Designing a nanobody against an ArnR1-like winged helix-turn-helix protein

The target is an ArnR1-like winged helix-turn-helix domain-containing protein from Thermoprotei.

Target sequence, possibly a single domain of the protein: MKKRSRISIIYDILSYIEREGGEVLATRLATATGLAYDRLVKILDELNDKNIVHMIVDERSRRVKITDKGLVLLKRIRDLKDLLKDLGIDIG

Starting nanobody, numbered sequentially along the chain: QVQLQESGGGLVQAGGSLRLSCAASGNIFNIKTMGWYRQAPGKEREFVAGIGSNGDTYYADSVKGRFTISRDNAKNTVYLQMNSLKPEDTAVYYCAVSKYWFRGGRDGYQYWGQGTQVTVSS

In silico complex, binder last:
């Protein structure tokens, strides 16, 4: 399995949440991004602390919602990835 | 990295009132939900009330109509107004906070206070 950079992991997380309408089950997000659930939760906790996502809890599920700050971050990462690709650079 | 300090506990006659306070300090930027739990001797800790950063409130059935939770964001403090107190309300009351949004859940609190004793005499 190819290891992704931290920024690519965050991009994959935020991009998937956006594609799913802005909110998704954390278990579905783990499957979609190919991350072990415990590792995903640690990353999501960090993003929640920075107000990039909201972690939402009820008695039976953990859901993740992207914030407006998260959408701005996603756009900026996407723009950077596109620029680097045009220069022949893959940030992995 | 979050410290919680409860106050306002004590001894009160049945039918009386107490107001509990809990001040949060430290890295409080990301607190979304604040709440109260209680533990009576020989019983498990149980949820009492919670309040989200959006102002939504949640109550255990046993305290609905008698207890009111509120928060003061400027002081980073949560309050529990306890009215019509009964001997069954005797317990240690614990403040708790969460960095997560609660959409009806009662679990997921990350930081806990030391507790304050409430004793309701008959």
């Amino acid at each position: 399995m190819k290891k992704r950079s931290r920024i690519s992991i965050i991009y994959d997380i935020l991009s998937y949440i956006e594609r799913e309408g802005g909110e998704v089950l954390a278990t579905r997000l783990a499957t979609a991004t190919g991350l072990a659930y415990d590792r995903l939760v640690k990353i999501l906790d960090e993003l929640n602390d920075k107000n990039i996502v909201h972690m939402i809890v009820d008695e039976r599920s953990r859901r993740v919602k992207i914030t407006d700050k998260g959408l701005v971050l996603l756009k900026r990462i996407r723009d950077l990835k596109d620029l680097l690709k045009d220069l022949g650079i893959d940030i992995g | 990295q979050v410290q919680l300090q409860e106050s306002g506990g004590g001894l009160v006659q049945a039918g009386g009132s107490l107001r509990l306070s809990c001040a949060a300090s430290g890295n409080i930027f990301n607190i979304k939900t604040m709440g109260w739990y209680r533990q009576a001797p020989g019983k498990e800790r149980e949820f009492v009330a919670g309040i989200g950063s959006n102002g939504d409130t949640y109550y255990a059935d046993s305290v609905k109509g008698r207890f009111t939770i509120s928060r003061d964001n400027a002081k980073n403090t949560v309050y529990l107004q306890m009215n019509s107190l009964k001997p069954e309300d005797t317990a240690v009351y614990y403040c708790a906070v969460s960095k997560y949004w609660f959409r009806g859940g009662r679990d997921g609190y990350q930081y806990w206070g030391q507790g304050t004793q409430v004793t309701v005499s008959s």

All structures and changes in binding described here are computational predictions, and none has been measured.

The first design makes the substitution G104P in the nanobody's CDR3 and is predicted to bind more weakly. The glycine only grazes E59, in a target loop, and the proline variant has no reliable pose from which to read contacts. Proline restricts the backbone and removes its amide hydrogen, so CDR3 may need a shape here that glycine reaches more easily.

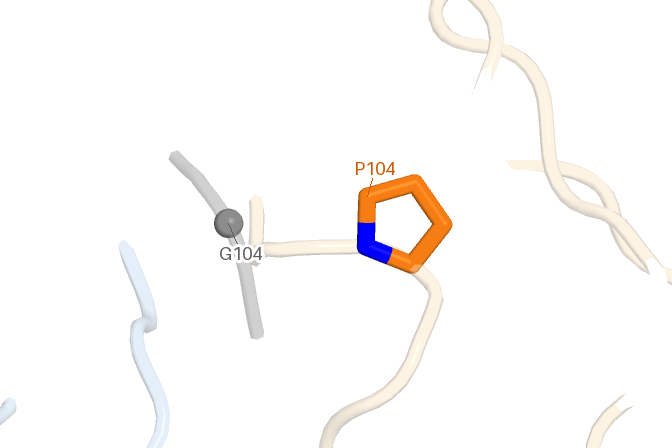
Close-up of G104P laid onto the earlier design's pose, with the old side chain gray and the new one orange; target residues, blue in these close-ups, are too distant to be drawn here. In every panel, a dashed line is a polar contact in that particular model; a bond that most other predictions lack is treated as absent in the text.

F29L, in CDR1, gives a predicted loss. The phenylalanine has no consistent contact with the target, and the leucine variant cannot be placed with confidence, so contacts do not explain the result. F29 may help support its own loop.

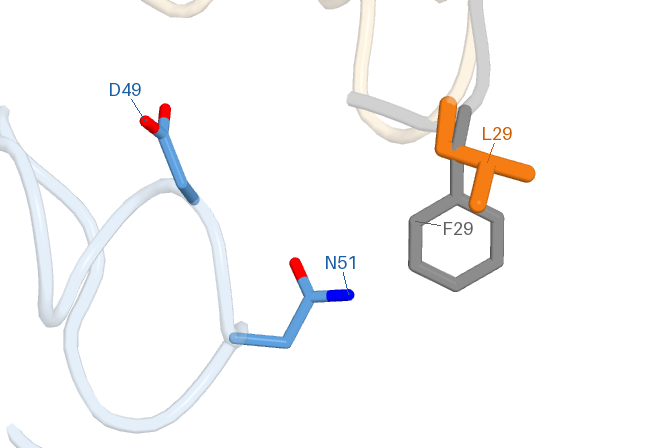
F29L laid onto the earlier design's pose, with target residues D49 and N51.

With N30D, also in CDR1, predicted affinity is lower. The asparagine rests against target D49 and hydrogen-bonds to its backbone. The variant's pose is uncertain, but aspartate lacks the side-chain donor of asparagine and would put a negative charge beside an acidic residue, a plausible source of repulsion.

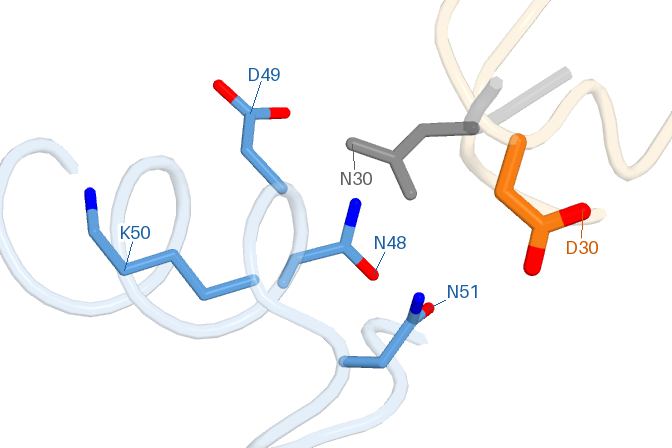
N30D laid onto the earlier design's pose, with target residues N48, D49, K50 and N51.

R103S, in CDR3, is predicted to weaken binding. The arginine forms a salt bridge with target E23, lies against I56 and pairs its backbone with that of V57, though it also sits near the like-charged R63. No dependable pose emerges for serine, which is uncharged and probably too short to cover I56. The starting design remains the parent sequence.

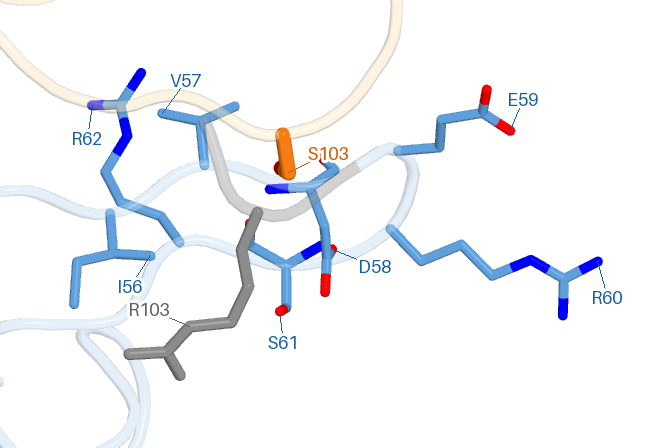
R103S laid onto the earlier design's pose, with target residues I56 through R62.

Putting phenylalanine at position 104, G104F, brings a predicted loss. The glycine's light touch on target E59 gives way to a complex that cannot be modelled confidently. Since proline and phenylalanine both fare worse, the likely need here is for glycine's small size or backbone freedom.

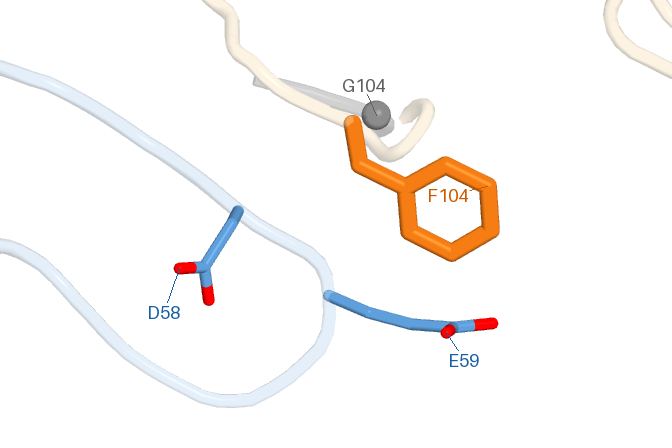
G104F with target residues D58 and E59.

F102I, in CDR3, produces a large predicted gain. Both the old and new side chains pack against V57, on a target strand, so the contacts alone do not explain its size. Isoleucine is branched at the beta carbon and favors an extended backbone, which may suit a segment whose neighbors, nanobody W101 and R103, pair with that strand. The salt bridge from R103 to target E23 disappears, suggesting it is dispensable. This design becomes the parent sequence.

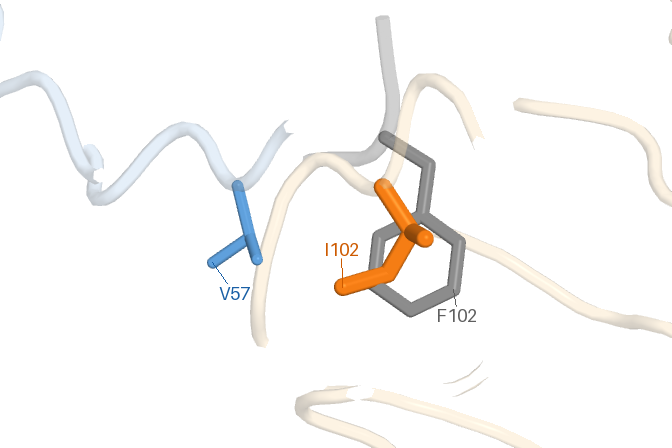
F102I with target residue V57.

R106G, further along CDR3, is predicted to bind more tightly. The arginine makes no lasting contact with the target, while the glycine brushes V57, D58 and E59. Removing a long side chain or adding flexibility may let the loop settle closer. Nanobody N30 loses its hydrogen bond to the backbone of target D49, yet the design comes out ahead, and the parent sequence now carries F102I and R106G.

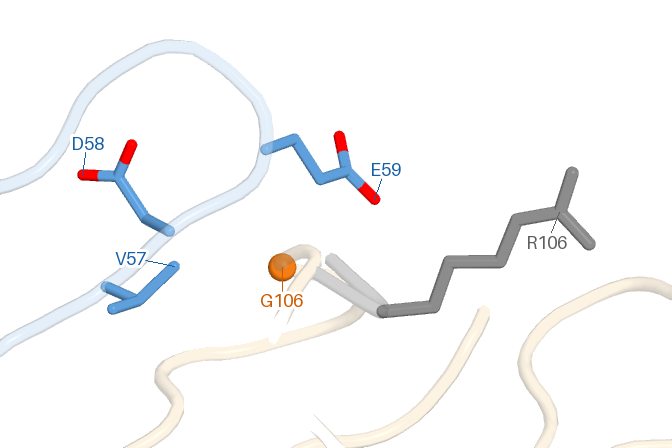
R106G with target residues V57, D58 and E59, the old binder laid onto the new pose.

Predicted affinity is lower with W101R, in CDR3. The tryptophan packs against target H54 and I56 and makes backbone-to-backbone hydrogen bonds with M55 and V57. Arginine keeps all of this and adds a hydrogen bond to H54, so no missing contact accounts for the loss. A flexible, charged side chain is perhaps a poorer cover for this patch than a largely nonpolar one.

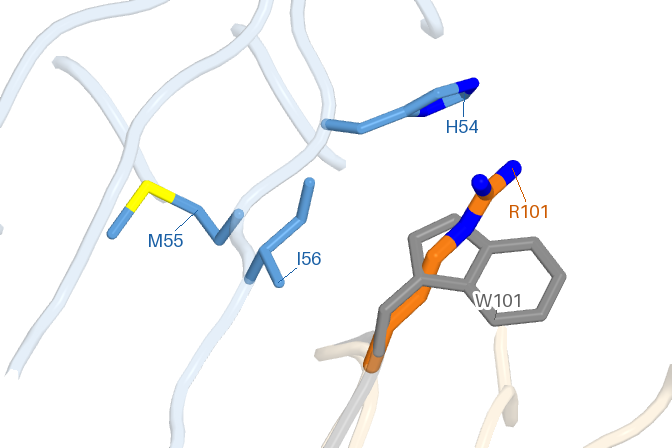
W101R with target residues H54, M55 and I56.

Y100R, also in CDR3, leads to a large predicted loss. The tyrosine spans a target helix and strand, hydrogen-bonding to D45 and packing against D45, N48, M55 and V57. Arginine makes a salt bridge with D45 and still reaches M55 and V57, but it gives up the packing on the helix and brings its charge close to target R62. Nanobody K99 also loses its own salt bridge to D45, so the new ion pair seems merely to replace an existing one.

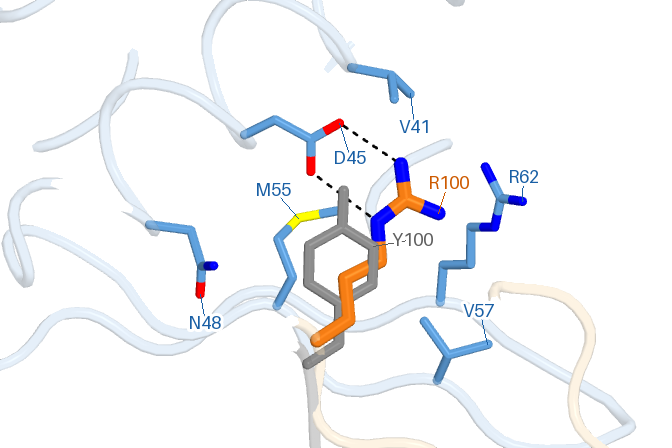
Y100R with target residues V41, D45, N48, M55, V57 and R62.

The Y100N design is predicted to bind much more weakly. It yields no trustworthy pose to compare with the tyrosine's. Asparagine can form hydrogen bonds, but it is probably too short and polar to reach target D45 while also covering M55 and V57.

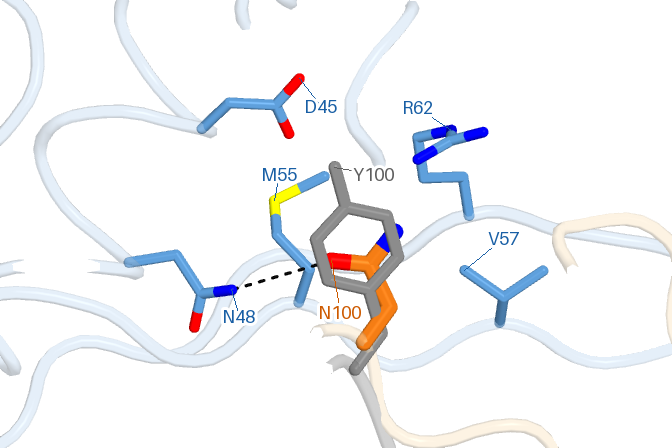
Y100N with target residues D45, N48, M55, V57 and R62.

N30A leaves predicted affinity essentially unchanged, and the parent sequence keeps its asparagine. By now N30 only skims target D49, and alanine makes no regular contact at all. The side chain appears to contribute little in this background. That fits the idea that the earlier aspartate suffered from its charge, although it was tried in a different parent sequence.

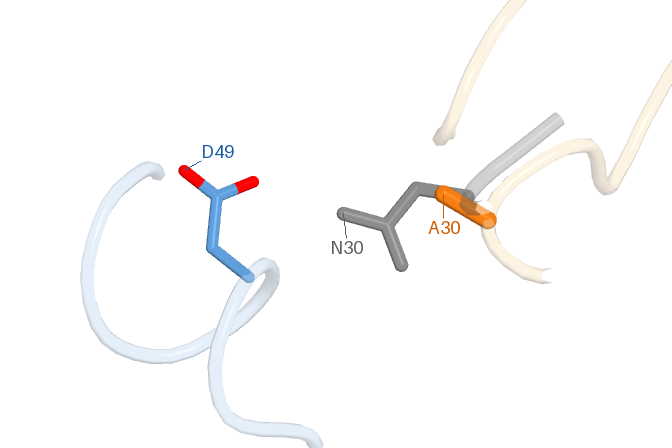
N30A with target residue D49.

For Y100S, the result is a large predicted loss. The tyrosine's hydrogen bond to target D45 and its broad packing give way to an uncertain pose. Serine has a hydroxyl too, but holds it close to the backbone, with no ring to fill the space between the target's helix and strand.

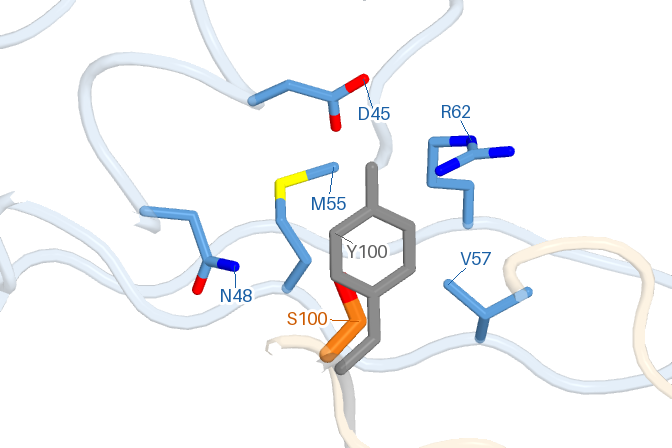
Y100S with target residues D45, N48, M55, V57 and R62.

Y100G makes predicted affinity much lower. The model finds no convincing placement for this variant. Glycine leaves no side chain to meet target D45, N48, M55 or V57, and it may also loosen the backbone just where CDR3 begins to pair with the target strand.

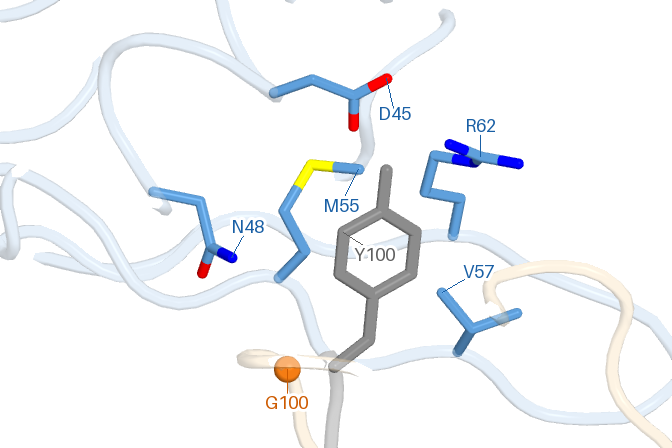
Y100G with target residues D45, N48, M55, V57 and R62.

W101I gives a predicted gain. Isoleucine has the same partners as tryptophan, packing against target H54 and I56 while its backbone bonds to M55 and V57. The gain therefore probably reflects fit or conformation: a compact, hydrophobic, beta-branched residue can cover this patch while favoring strand geometry. W101I joins F102I and R106G in the parent sequence.

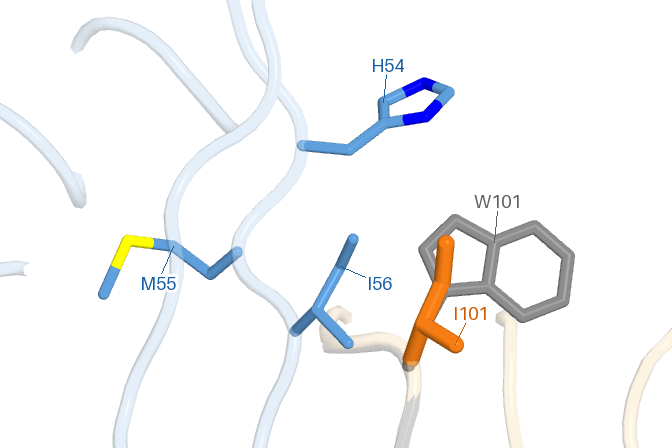
W101I with target residues H54, M55 and I56.

With I101T, the nanobody is predicted to bind more weakly. Threonine preserves the backbone pairing and the contact with target I56 but no longer packs against H54. Because it is also beta-branched, branching alone seems insufficient, and the larger nonpolar surface of isoleucine probably matters.

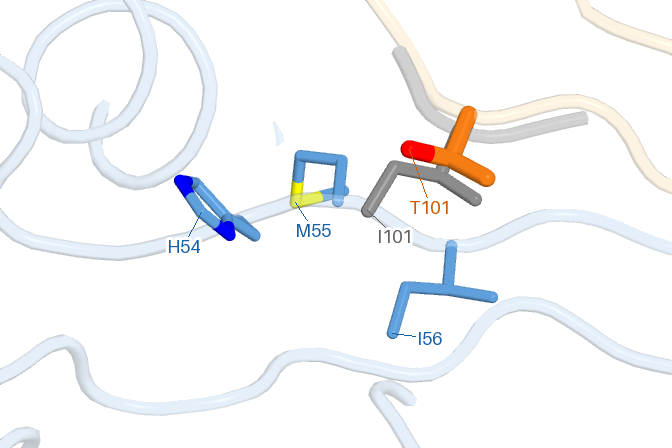
I101T with target residues H54, M55 and I56.

Next door, I102T lowers predicted affinity. Isoleucine sits against target V57, whereas the smaller, more polar threonine hardly reaches it. Taken with the phenylalanine result, this suggests that the position prefers a side chain that is both hydrophobic and beta-branched.

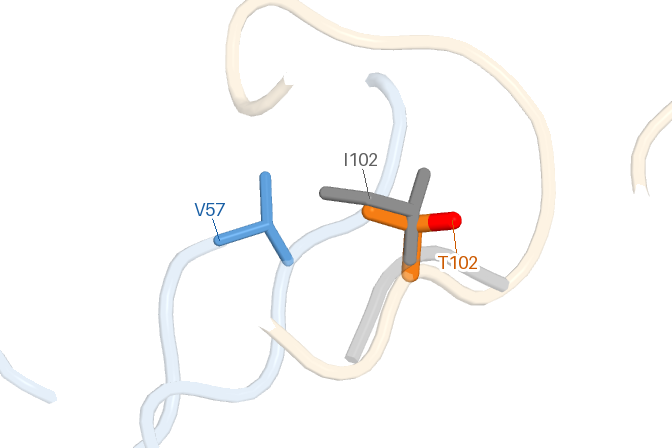
I102T with target residue V57.

I101K comes with a large predicted loss. Lysine retains the backbone bonds to target M55 and V57 and the contact with I56, but the packing on H54 goes, as does that of nanobody I102 on V57. As with arginine, a long charged side chain seems ill-suited here, and this time the disturbance extends to its neighbor.

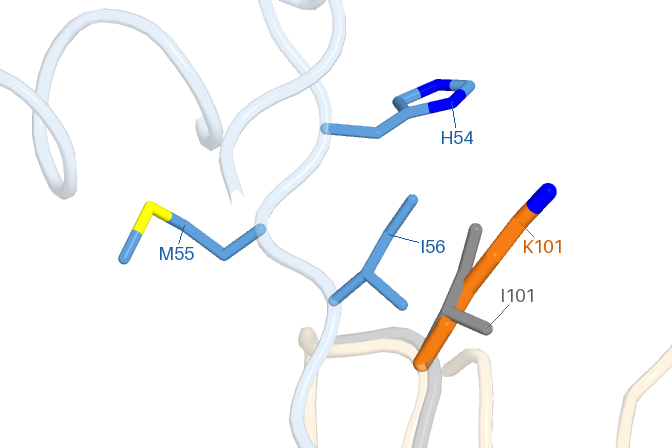
I101K with target residues H54, M55 and I56.

Y100H is predicted to bind far more weakly. Histidine keeps a hydrogen bond to target D45 and packs against M55, but lacks the tyrosine's packing on D45, N48 and V57. Nanobody K99 also loses its salt bridges to D45 and D49. A ring and a hydrogen bond appear not to be enough; tyrosine's size and reach may also help hold K99 against the helix.

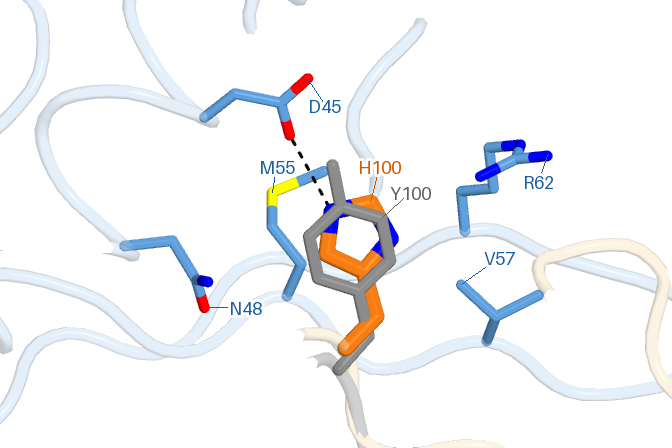
Y100H with target residues D45, N48, M55, V57 and R62.

The best design overall carries W101I, F102I and R106G. It has a confidently modelled interface and a large predicted gain over the starting nanobody.

Its sequence is: QVQLQESGGGLVQAGGSLRLSCAASGNIFNIKTMGWYRQAPGKEREFVAGIGSNGDTYYADSVKGRFTISRDNAKNTVYLQMNSLKPEDTAVYYCAVSKYIIRGGGDGYQYWGQGTQVTVSS

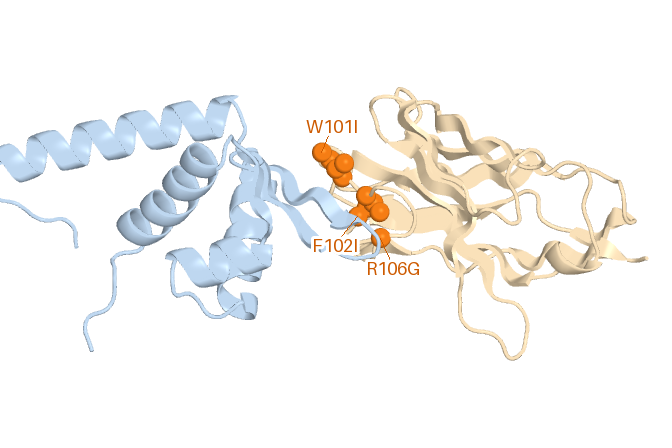
The whole final complex, with the target pale blue, the nanobody pale orange and the side chains that differ from the start shown as orange spheres.

The predictions favor a binder whose CDR3 runs alongside the target's H54 to V57 strand, with the backbones of positions 101 and 103 hydrogen-bonded to it. Isoleucine is the best residue tried at both 101 and 102, covering target H54 and I56 from the first position and V57 from the second. Larger aromatics and threonine do less well at both, as do positive charges at 101. Arginine is preferred to serine at 103, where it packs against target I56 even without a salt bridge to E23.

Toward the helix, the predictions strongly favor tyrosine at 100, which hydrogen-bonds to target D45 and packs across both helix and strand; every replacement tried brings a large predicted loss. Beside it, nanobody K99 pairs with the acidic D45 and D49 and bonds to N48 through its backbone, though it was never itself varied.

Near the target's E59 loop, where the backbone of nanobody G105 makes a hydrogen bond, glycine is the preferred residue tried at 104 and 106. CDR1 contributes less directly, with its K32 resting on target H54, but the predictions favor keeping F29 and avoiding a negative charge at 30. Throughout, close nonpolar fit along the strand and an intact Y100 appear to count for more than an added salt bridge or hydrogen bond.